Researcher: The target is large ribosomal subunit protein uL29.

Target sequence: MSHLSMHDIDQMSLEQMLRRLEELREELLQLRAQQALGGSSSNPGEFKQTRRSIARLLTSINSEKKE

Starting minibinder: SDEADDQEFIGYIRTIKAQGEDLRAEVEGDLAAGKDSAATRAHRRLIKMISEYLVKTLREVKEESELFGSPPEVVQAIKEAIQANILAIEAADA

Co-folded model of the target and the binder:
């Protein structure tokens, strides 16, 4: 669910990208809370996947500035 | 591997840094050339709004990367992207 490909992003409007960004940021906060409660039992694969999805989305959102 | 994932992430972050540097240069060039139409002012507001979202998000990503023990290279790349986009915000405010 946290994985977001460039193909998926290419089909989004700016409004959709910003809304999806908020969802990914909430997922990041949930992972932080899990890490604080569980330590090493949290899911580091989900963190890296979420972080990568955020980075991909940000590059596309940033491209909208050049319009 | 963890190193390959970190390098892929750094690649995206360095792209975000470069985009901020390019936008800053564009805004500074427009201002030096005296471009101040209604359209140009609206564009600077858009640049600022989007850059503020980036900076806020990148700060959160930096904190989580630190919490999850990311290498200093990853954290440094994020810091540099934040700085480049803060400078773009400041140029848009000038």
């Amino acid at each position: 669910m946290s994985h977001l490909s460039m193909h998926d992003i290419d089909q989004m409007s700016l409004e959709q990208m910003l809304r999806r960004l908020e969802e990914l940021r909430e997922e990041l906060l949930q992972l932080r809370a899990q890490q604080a409660l569980g330590g090493s039992s949290s899911n580091p694969g989900e963190f890296k996947q979420t972080r990568r999805s955020i980075a991909r989305l940000l590059t596309s959102i940033n491209s909208e500035k050049k319009e | 591997s963890d190193e390959a994932d970190d390098q892929e992430f750094i690649g995206y972050i360095r792209t975000i840094k470069a985009q901020g540097e390019d936008l800053r240069a564009e805004v500074e060039g427009d201002l030096a050339a005296g471009k101040d139409s209604a359209a140009t002012r609206a564009h600077r507001r858009l640049i600022k709004m989007i850059s503020e979202y980036l900076v806020k998000t990148l700060r959160e990503v930096k904190e989580e990367s630190e919490l999850f023990g990311s290498p200093p290279e990853v954290v440094q790349a994020i810091k540099e992207a934040i700085q480049a986009n803060i400078l773009a915000i400041e140029a848009a405010d000038a």

Modeller: All structures and binding effects here are computed, not measured, and may be mistaken.

Researcher: What does E64L, in the binder's second helix, do?

Modeller: It is predicted to bind more tightly and becomes the incumbent. The glutamate forms a salt bridge with target R32 but also lies against the target's hydrophobic L28 and F47. Leucine touches all three, and its nonpolar side chain probably suits this patch well enough to outweigh losing the bridge and some contacts elsewhere with target R51 and R52.

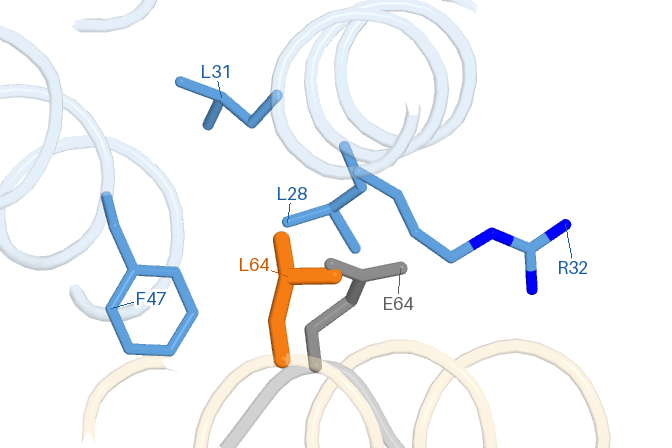
E64L beside target L28, L31, R32 and F47, with the old side chain gray, the new one orange and target residues blue. Each close-up shows one of several predicted models, with close polar atoms joined by dashes; the text goes by what most predictions agree on, which may be fewer bonds.

Researcher: With L64 in place, what about K56R on the same helix?

Modeller: Predicted binding is essentially unchanged, so K56 stays. The lysine rests against target R25, putting two positive charges close together. Arginine gives up that packing and leaves the like charges just as unresolved.

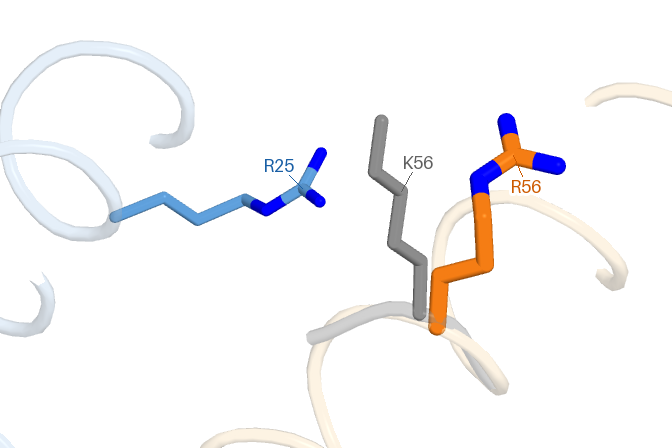
K56R next to target R25.

Researcher: How does L23N in helix 1 fare together with I50M in helix 2?

Modeller: The pair ties with the incumbent in silico and is not kept. Binder position 23 loses target K65 and only grazes N62, while M50 retains target K65 and reaches L18. With nearby contacts also shifting, gains and losses may cancel.

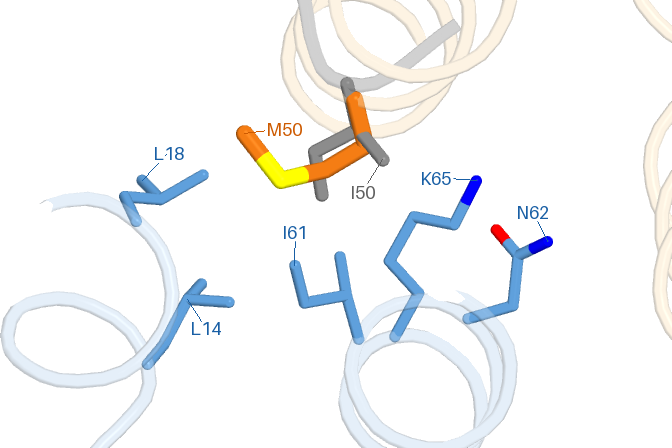
I50M among target L14, L18, I61, N62 and K65.

Researcher: And L67E, near the end of helix 2?

Modeller: The predicted effect is neutral, and L67 remains. Either side chain only brushes target R32 and Q35. A glutamate could in principle pair with that arginine, but no salt bridge appears.

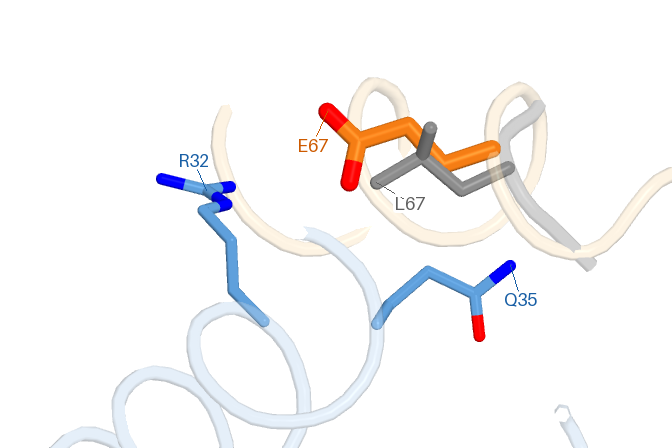
L67E near target R32 and Q35.

Researcher: The next round combines L54I and K56Y, both in helix 2.

Modeller: Predicted binding stays about level, so neither carries forward. I54 keeps touching target N62 but loses L58. Y56 removes the like charge beside target R25, along with most of the contact there. One mutation might offset the other, or both might matter little.

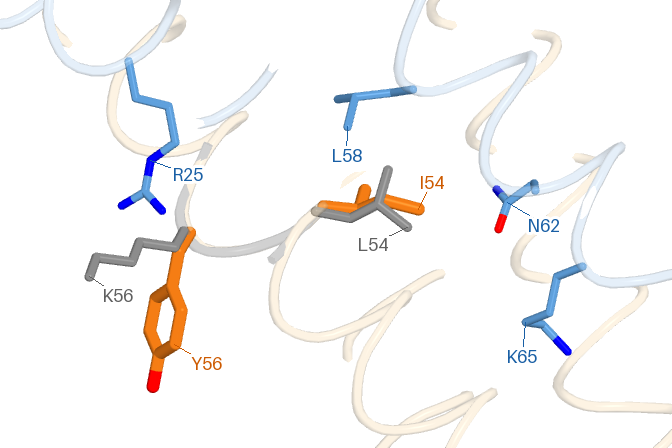
L54I and K56Y with target R25, L58, N62 and K65.

Researcher: What happens with S70W, in the loop after helix 2?

Modeller: It is predicted to bind more weakly and is dropped. Serine hardly meets target F47 and R51, whereas tryptophan lies against F47 and K48. However, binder D5 loses its salt bridge to target R51, and binder Q19 its hydrogen bond to the backbone of target T59. Accommodating the large ring may disturb how helix 1 sits.

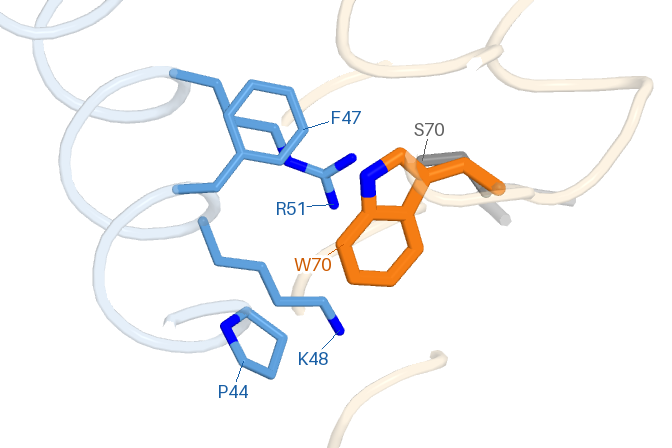
S70W beside target P44, F47, K48 and R51.

Researcher: What about D6A in helix 1 with I50H in helix 2?

Modeller: Predicted binding is sharply reduced, and the incumbent stands. Binder D6 ordinarily forms salt bridges with target K48 and R51, and I50 leans on target K65. The variant cannot be placed reliably, so its contacts are unknown. Removing the acid or making position 50 more polar could each be responsible.

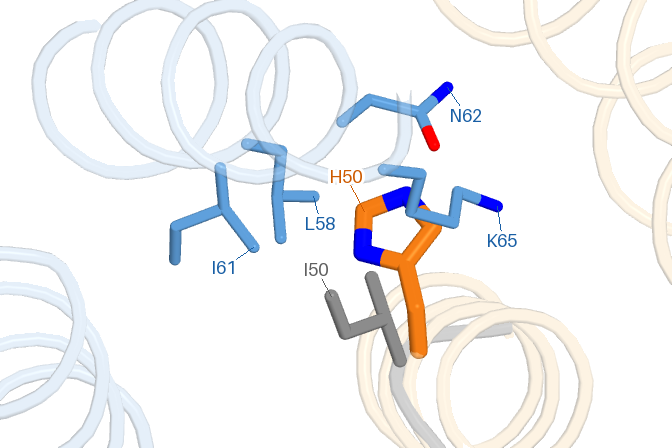
I50H, with the variant laid onto the earlier design's pose, near target L58, I61, N62 and K65.

Researcher: How do L23H and E26N, both in helix 1, compare?

Modeller: Together they outperform the incumbent in silico, and both are kept. H23 exchanges leucine's contact with target K65 for hydrogen bonds to the side chain and backbone of target N62. Binder N85 also gains a hydrogen bond to N62, while binder I47 loses K65. Position 26 has no stable target contact before or after. The new polar bonds are a plausible cause, though neither mutation is tested alone.

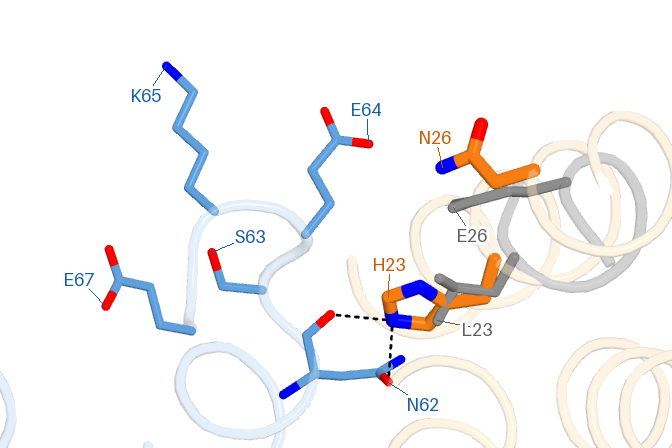
L23H and E26N with target N62, S63, E64, K65 and E67.

Researcher: On that background, what comes of Y12I in helix 1 plus V74W in helix 3?

Modeller: The predicted effect is strongly negative, so both are discarded. Binder Y12 covers target A55 and R56 and hydrogen-bonds to the latter, while V74 just skims target R51. No dependable arrangement emerges for the variant, so contacts cannot tell us whether the missing tyrosine or the added bulk is to blame.

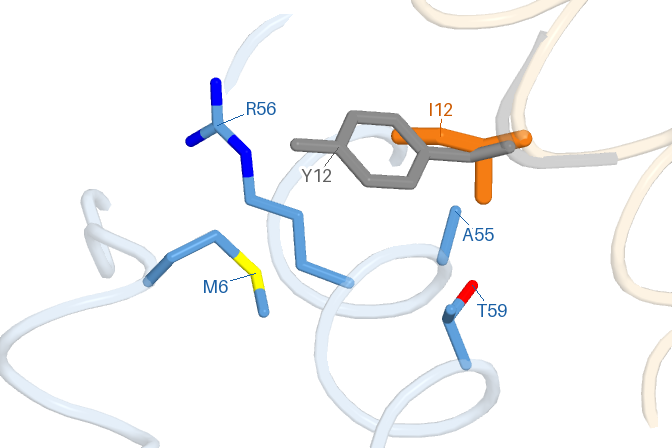
Y12I with target M6, A55, R56 and T59.

Researcher: And Y12R paired with F68W in helix 2?

Modeller: That variant underperforms by a wide margin in silico and is set aside. It also docks differently. R12 leaves target A55 and R56 for M6, S60 and a salt bridge with D10. Binder position 68 moves from target P44 and F47 to K48, R51, R52 and A55. Arginine beside target R56, or a larger ring by F47, could disfavor the original arrangement.

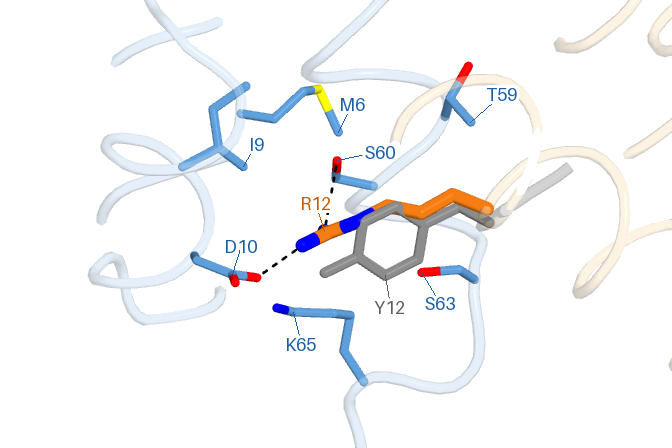
Y12R, with the old binder laid onto the new pose, among target M6, I9, D10, T59, S60, S63 and K65.

Researcher: What does Y12Q do alone?

Modeller: Predicted binding is about the same, and tyrosine stays. Glutamine still lies over target A55 and R56, and hydrogen-bonds to T59 instead of R56. The aromatic ring therefore seems dispensable when a replacement offers both packing and a polar bond.

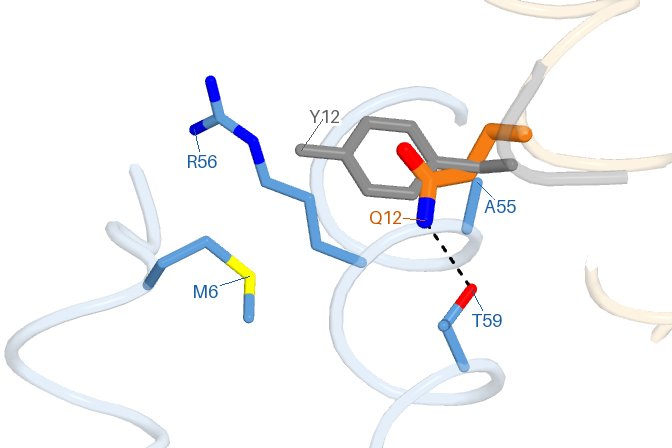
Y12Q beside target M6, A55, R56 and T59.

Researcher: Further along helix 1, what about D22H?

Modeller: It makes no appreciable difference in silico and is not adopted. Neither aspartate nor histidine engages the target consistently from here, which probably explains why the charge matters little.

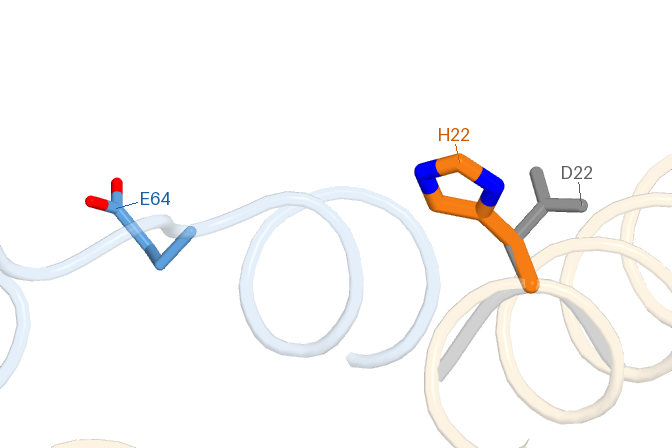
D22H shown with target E64.

Researcher: Does E60Q in helix 2 change anything?

Modeller: It is predicted to bind about as tightly, so E60 remains. The salt bridge to target R25 becomes a hydrogen bond, and glutamine also settles against target R25 and L28. Those contacts may compensate for the lost charge pairing.

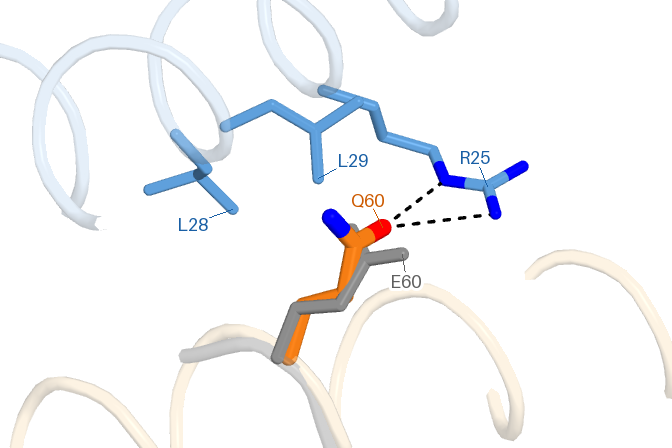
E60Q near target R25, L28 and L29.

Researcher: Back at position 12, how does Y12H fare?

Modeller: It matches the incumbent in silico without replacing it. Like glutamine, histidine preserves contact with target A55 and R56 and hydrogen-bonds to T59, again suggesting that the exact bonding partner can vary.

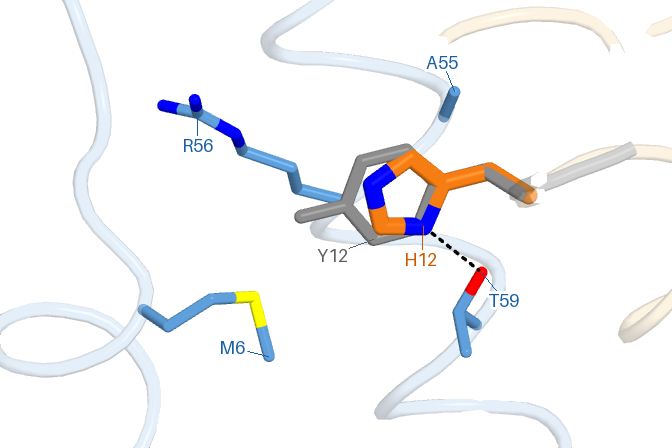
Y12H beside target M6, A55, R56 and T59.

Researcher: What about Y12S combined with L54F?

Modeller: Predicted binding is reduced, and neither is kept. The short serine scarcely reaches target A55 and T59. F54 adds target I61 to its L58 and N62 contacts, but binder I16 and H23 each lose a hydrogen bond with N62, and binder T57 loses target L58. Too little side chain at 12, too much at 54, or both could explain it.

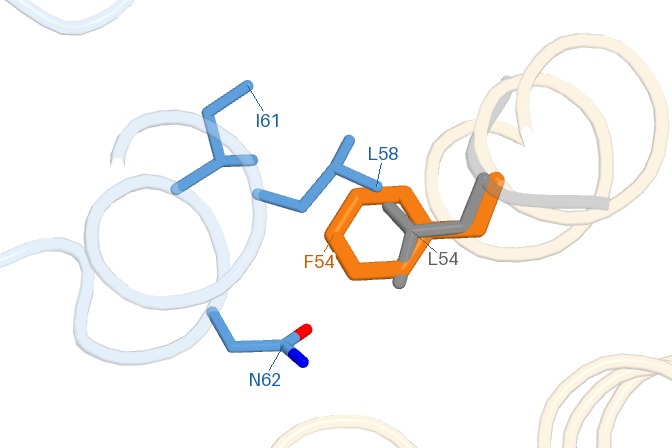
L54F with target L58, I61 and N62.

Researcher: The next round is Y53V, in helix 2.

Modeller: Predicted binding is improved, making this the incumbent. Tyrosine rests on target L18 and L21, which valine touches only lightly, while binder M49 now meets L18. The smaller residue may let that methionine, one helical turn away, settle in. The contacts alone do not fully explain the gain.

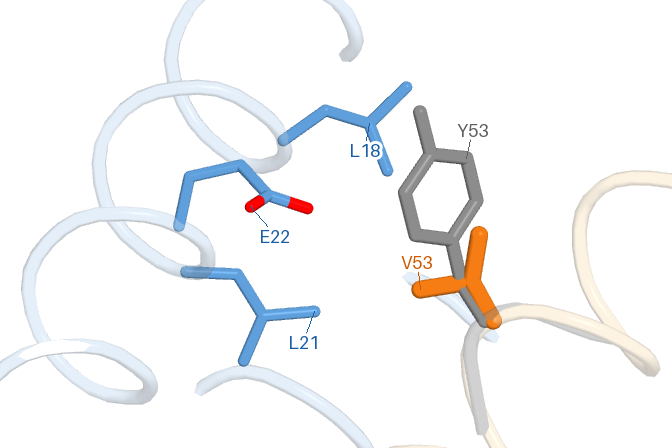
Y53V near target L18, L21 and E22.

Researcher: With V53 carried forward, what of Y12E plus H43D in helix 2?

Modeller: The pair is predicted to bind more weakly and is dropped. E12 forms a salt bridge with target R56, but binder E8 loses its own, so the acids may compete. D43 touches target K65, where histidine had no lasting contact. Although binder I16 gains target A55, binder T15 loses target T59 and binder N85 its bond to target N62. The cost cannot be assigned to either mutation alone.

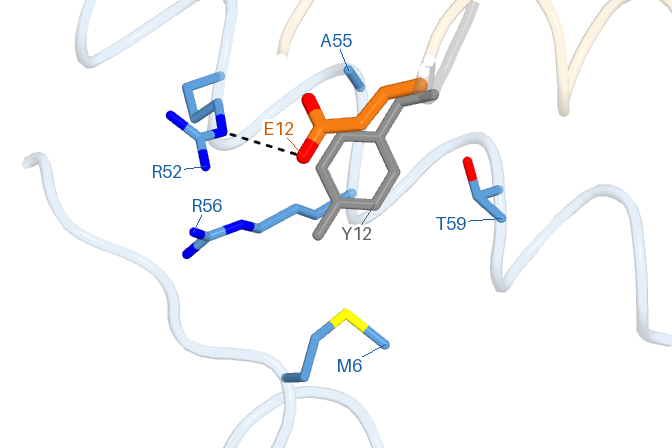
Y12E among target M6, R52, A55, R56 and T59.

Researcher: How do H23A and L54T do together?

Modeller: Their predicted effect is positive, and both join the incumbent. A23 gives up histidine's hydrogen bonds to target N62 and touches K65. Binder I16 and N85 lose their bonds to N62 too, but T54 supplies one while keeping contact with target L58. Binder H43 now bonds to the backbone of target K65 and meets E67, and binder I47 regains K65. Threonine's methyl and hydroxyl may suit this mixed surface, and alanine may make room nearby, but their contributions are not separated.

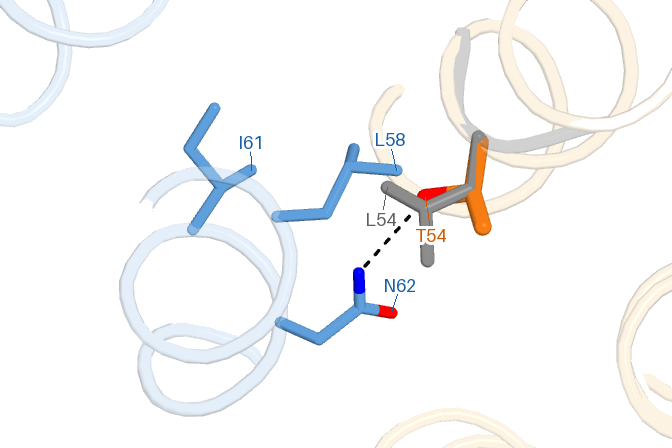
L54T with target L58, I61 and N62.

Researcher: And L64I, in helix 2?

Modeller: Predicted binding is effectively unchanged, so leucine stays. Isoleucine holds target L28, R32 and F47 but misses L31, which leucine reaches in the incumbent. Binder L67 gains target R32 and Q35, and binder F68 also meets Q35. Either aliphatic shape appears acceptable.

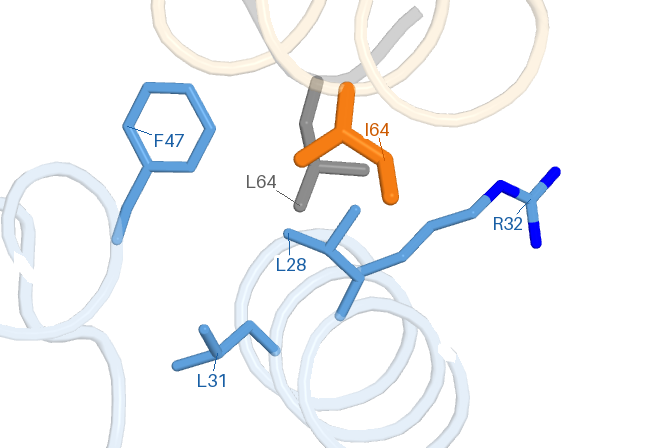
L64I beside target L28, L31, R32 and F47.

Researcher: Which design comes out best overall?

Modeller: The one carrying L23A, E26N, Y53V, L54T and E64L relative to the start. It is predicted to bind far more tightly than the starting design, with a confidently modelled interface.

Its sequence: SDEADDQEFIGYIRTIKAQGEDARANVEGDLAAGKDSAATRAHRRLIKMISEVTVKTLREVKELSELFGSPPEVVQAIKEAIQANILAIEAADA

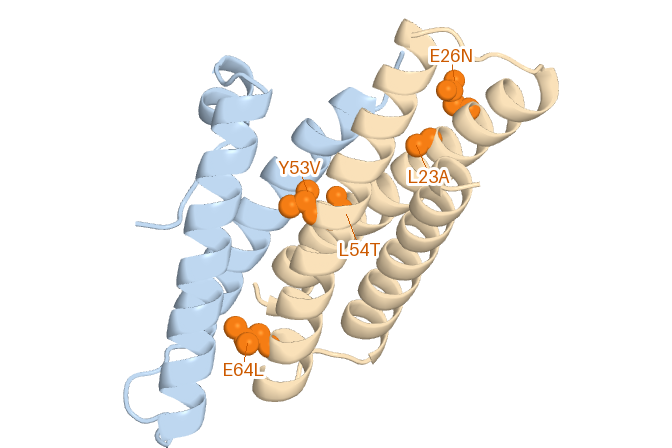
The whole final complex, with the target pale blue, the binder pale orange and side chains that differ from the start as orange spheres.

Researcher: So what does this target want from a binder?

Modeller: The predictions favor two helices that match its charged and nonpolar patches. On binder helix 1, acidic D2, D5, D6 and E8 face target K48, R51, R52 and R56, while hydrophobic F9 and I16 cover the stretch around target A55 and L58. Binder position 12 accepts tyrosine, glutamine or histidine, all able to pack and hydrogen-bond without needing a charge.

On helix 2, they favor leucine or isoleucine at 64 against target L28 and F47, and valine over tyrosine at 53. Threonine at 54, facing target L58 and N62, does well in combination with alanine at 23. Binder I50 and F68 add nonpolar contact, and position 60 can meet target R25 with glutamate or glutamine.

They argue against tryptophan at binder position 70. They also disfavor D6A with I50H, Y12I with V74W, Y12R with F68W, Y12S with L54F, and Y12E with H43D, although those warnings apply to the pairs. An added ring or salt bridge is best avoided where it is predicted to displace the binder's existing polar contacts.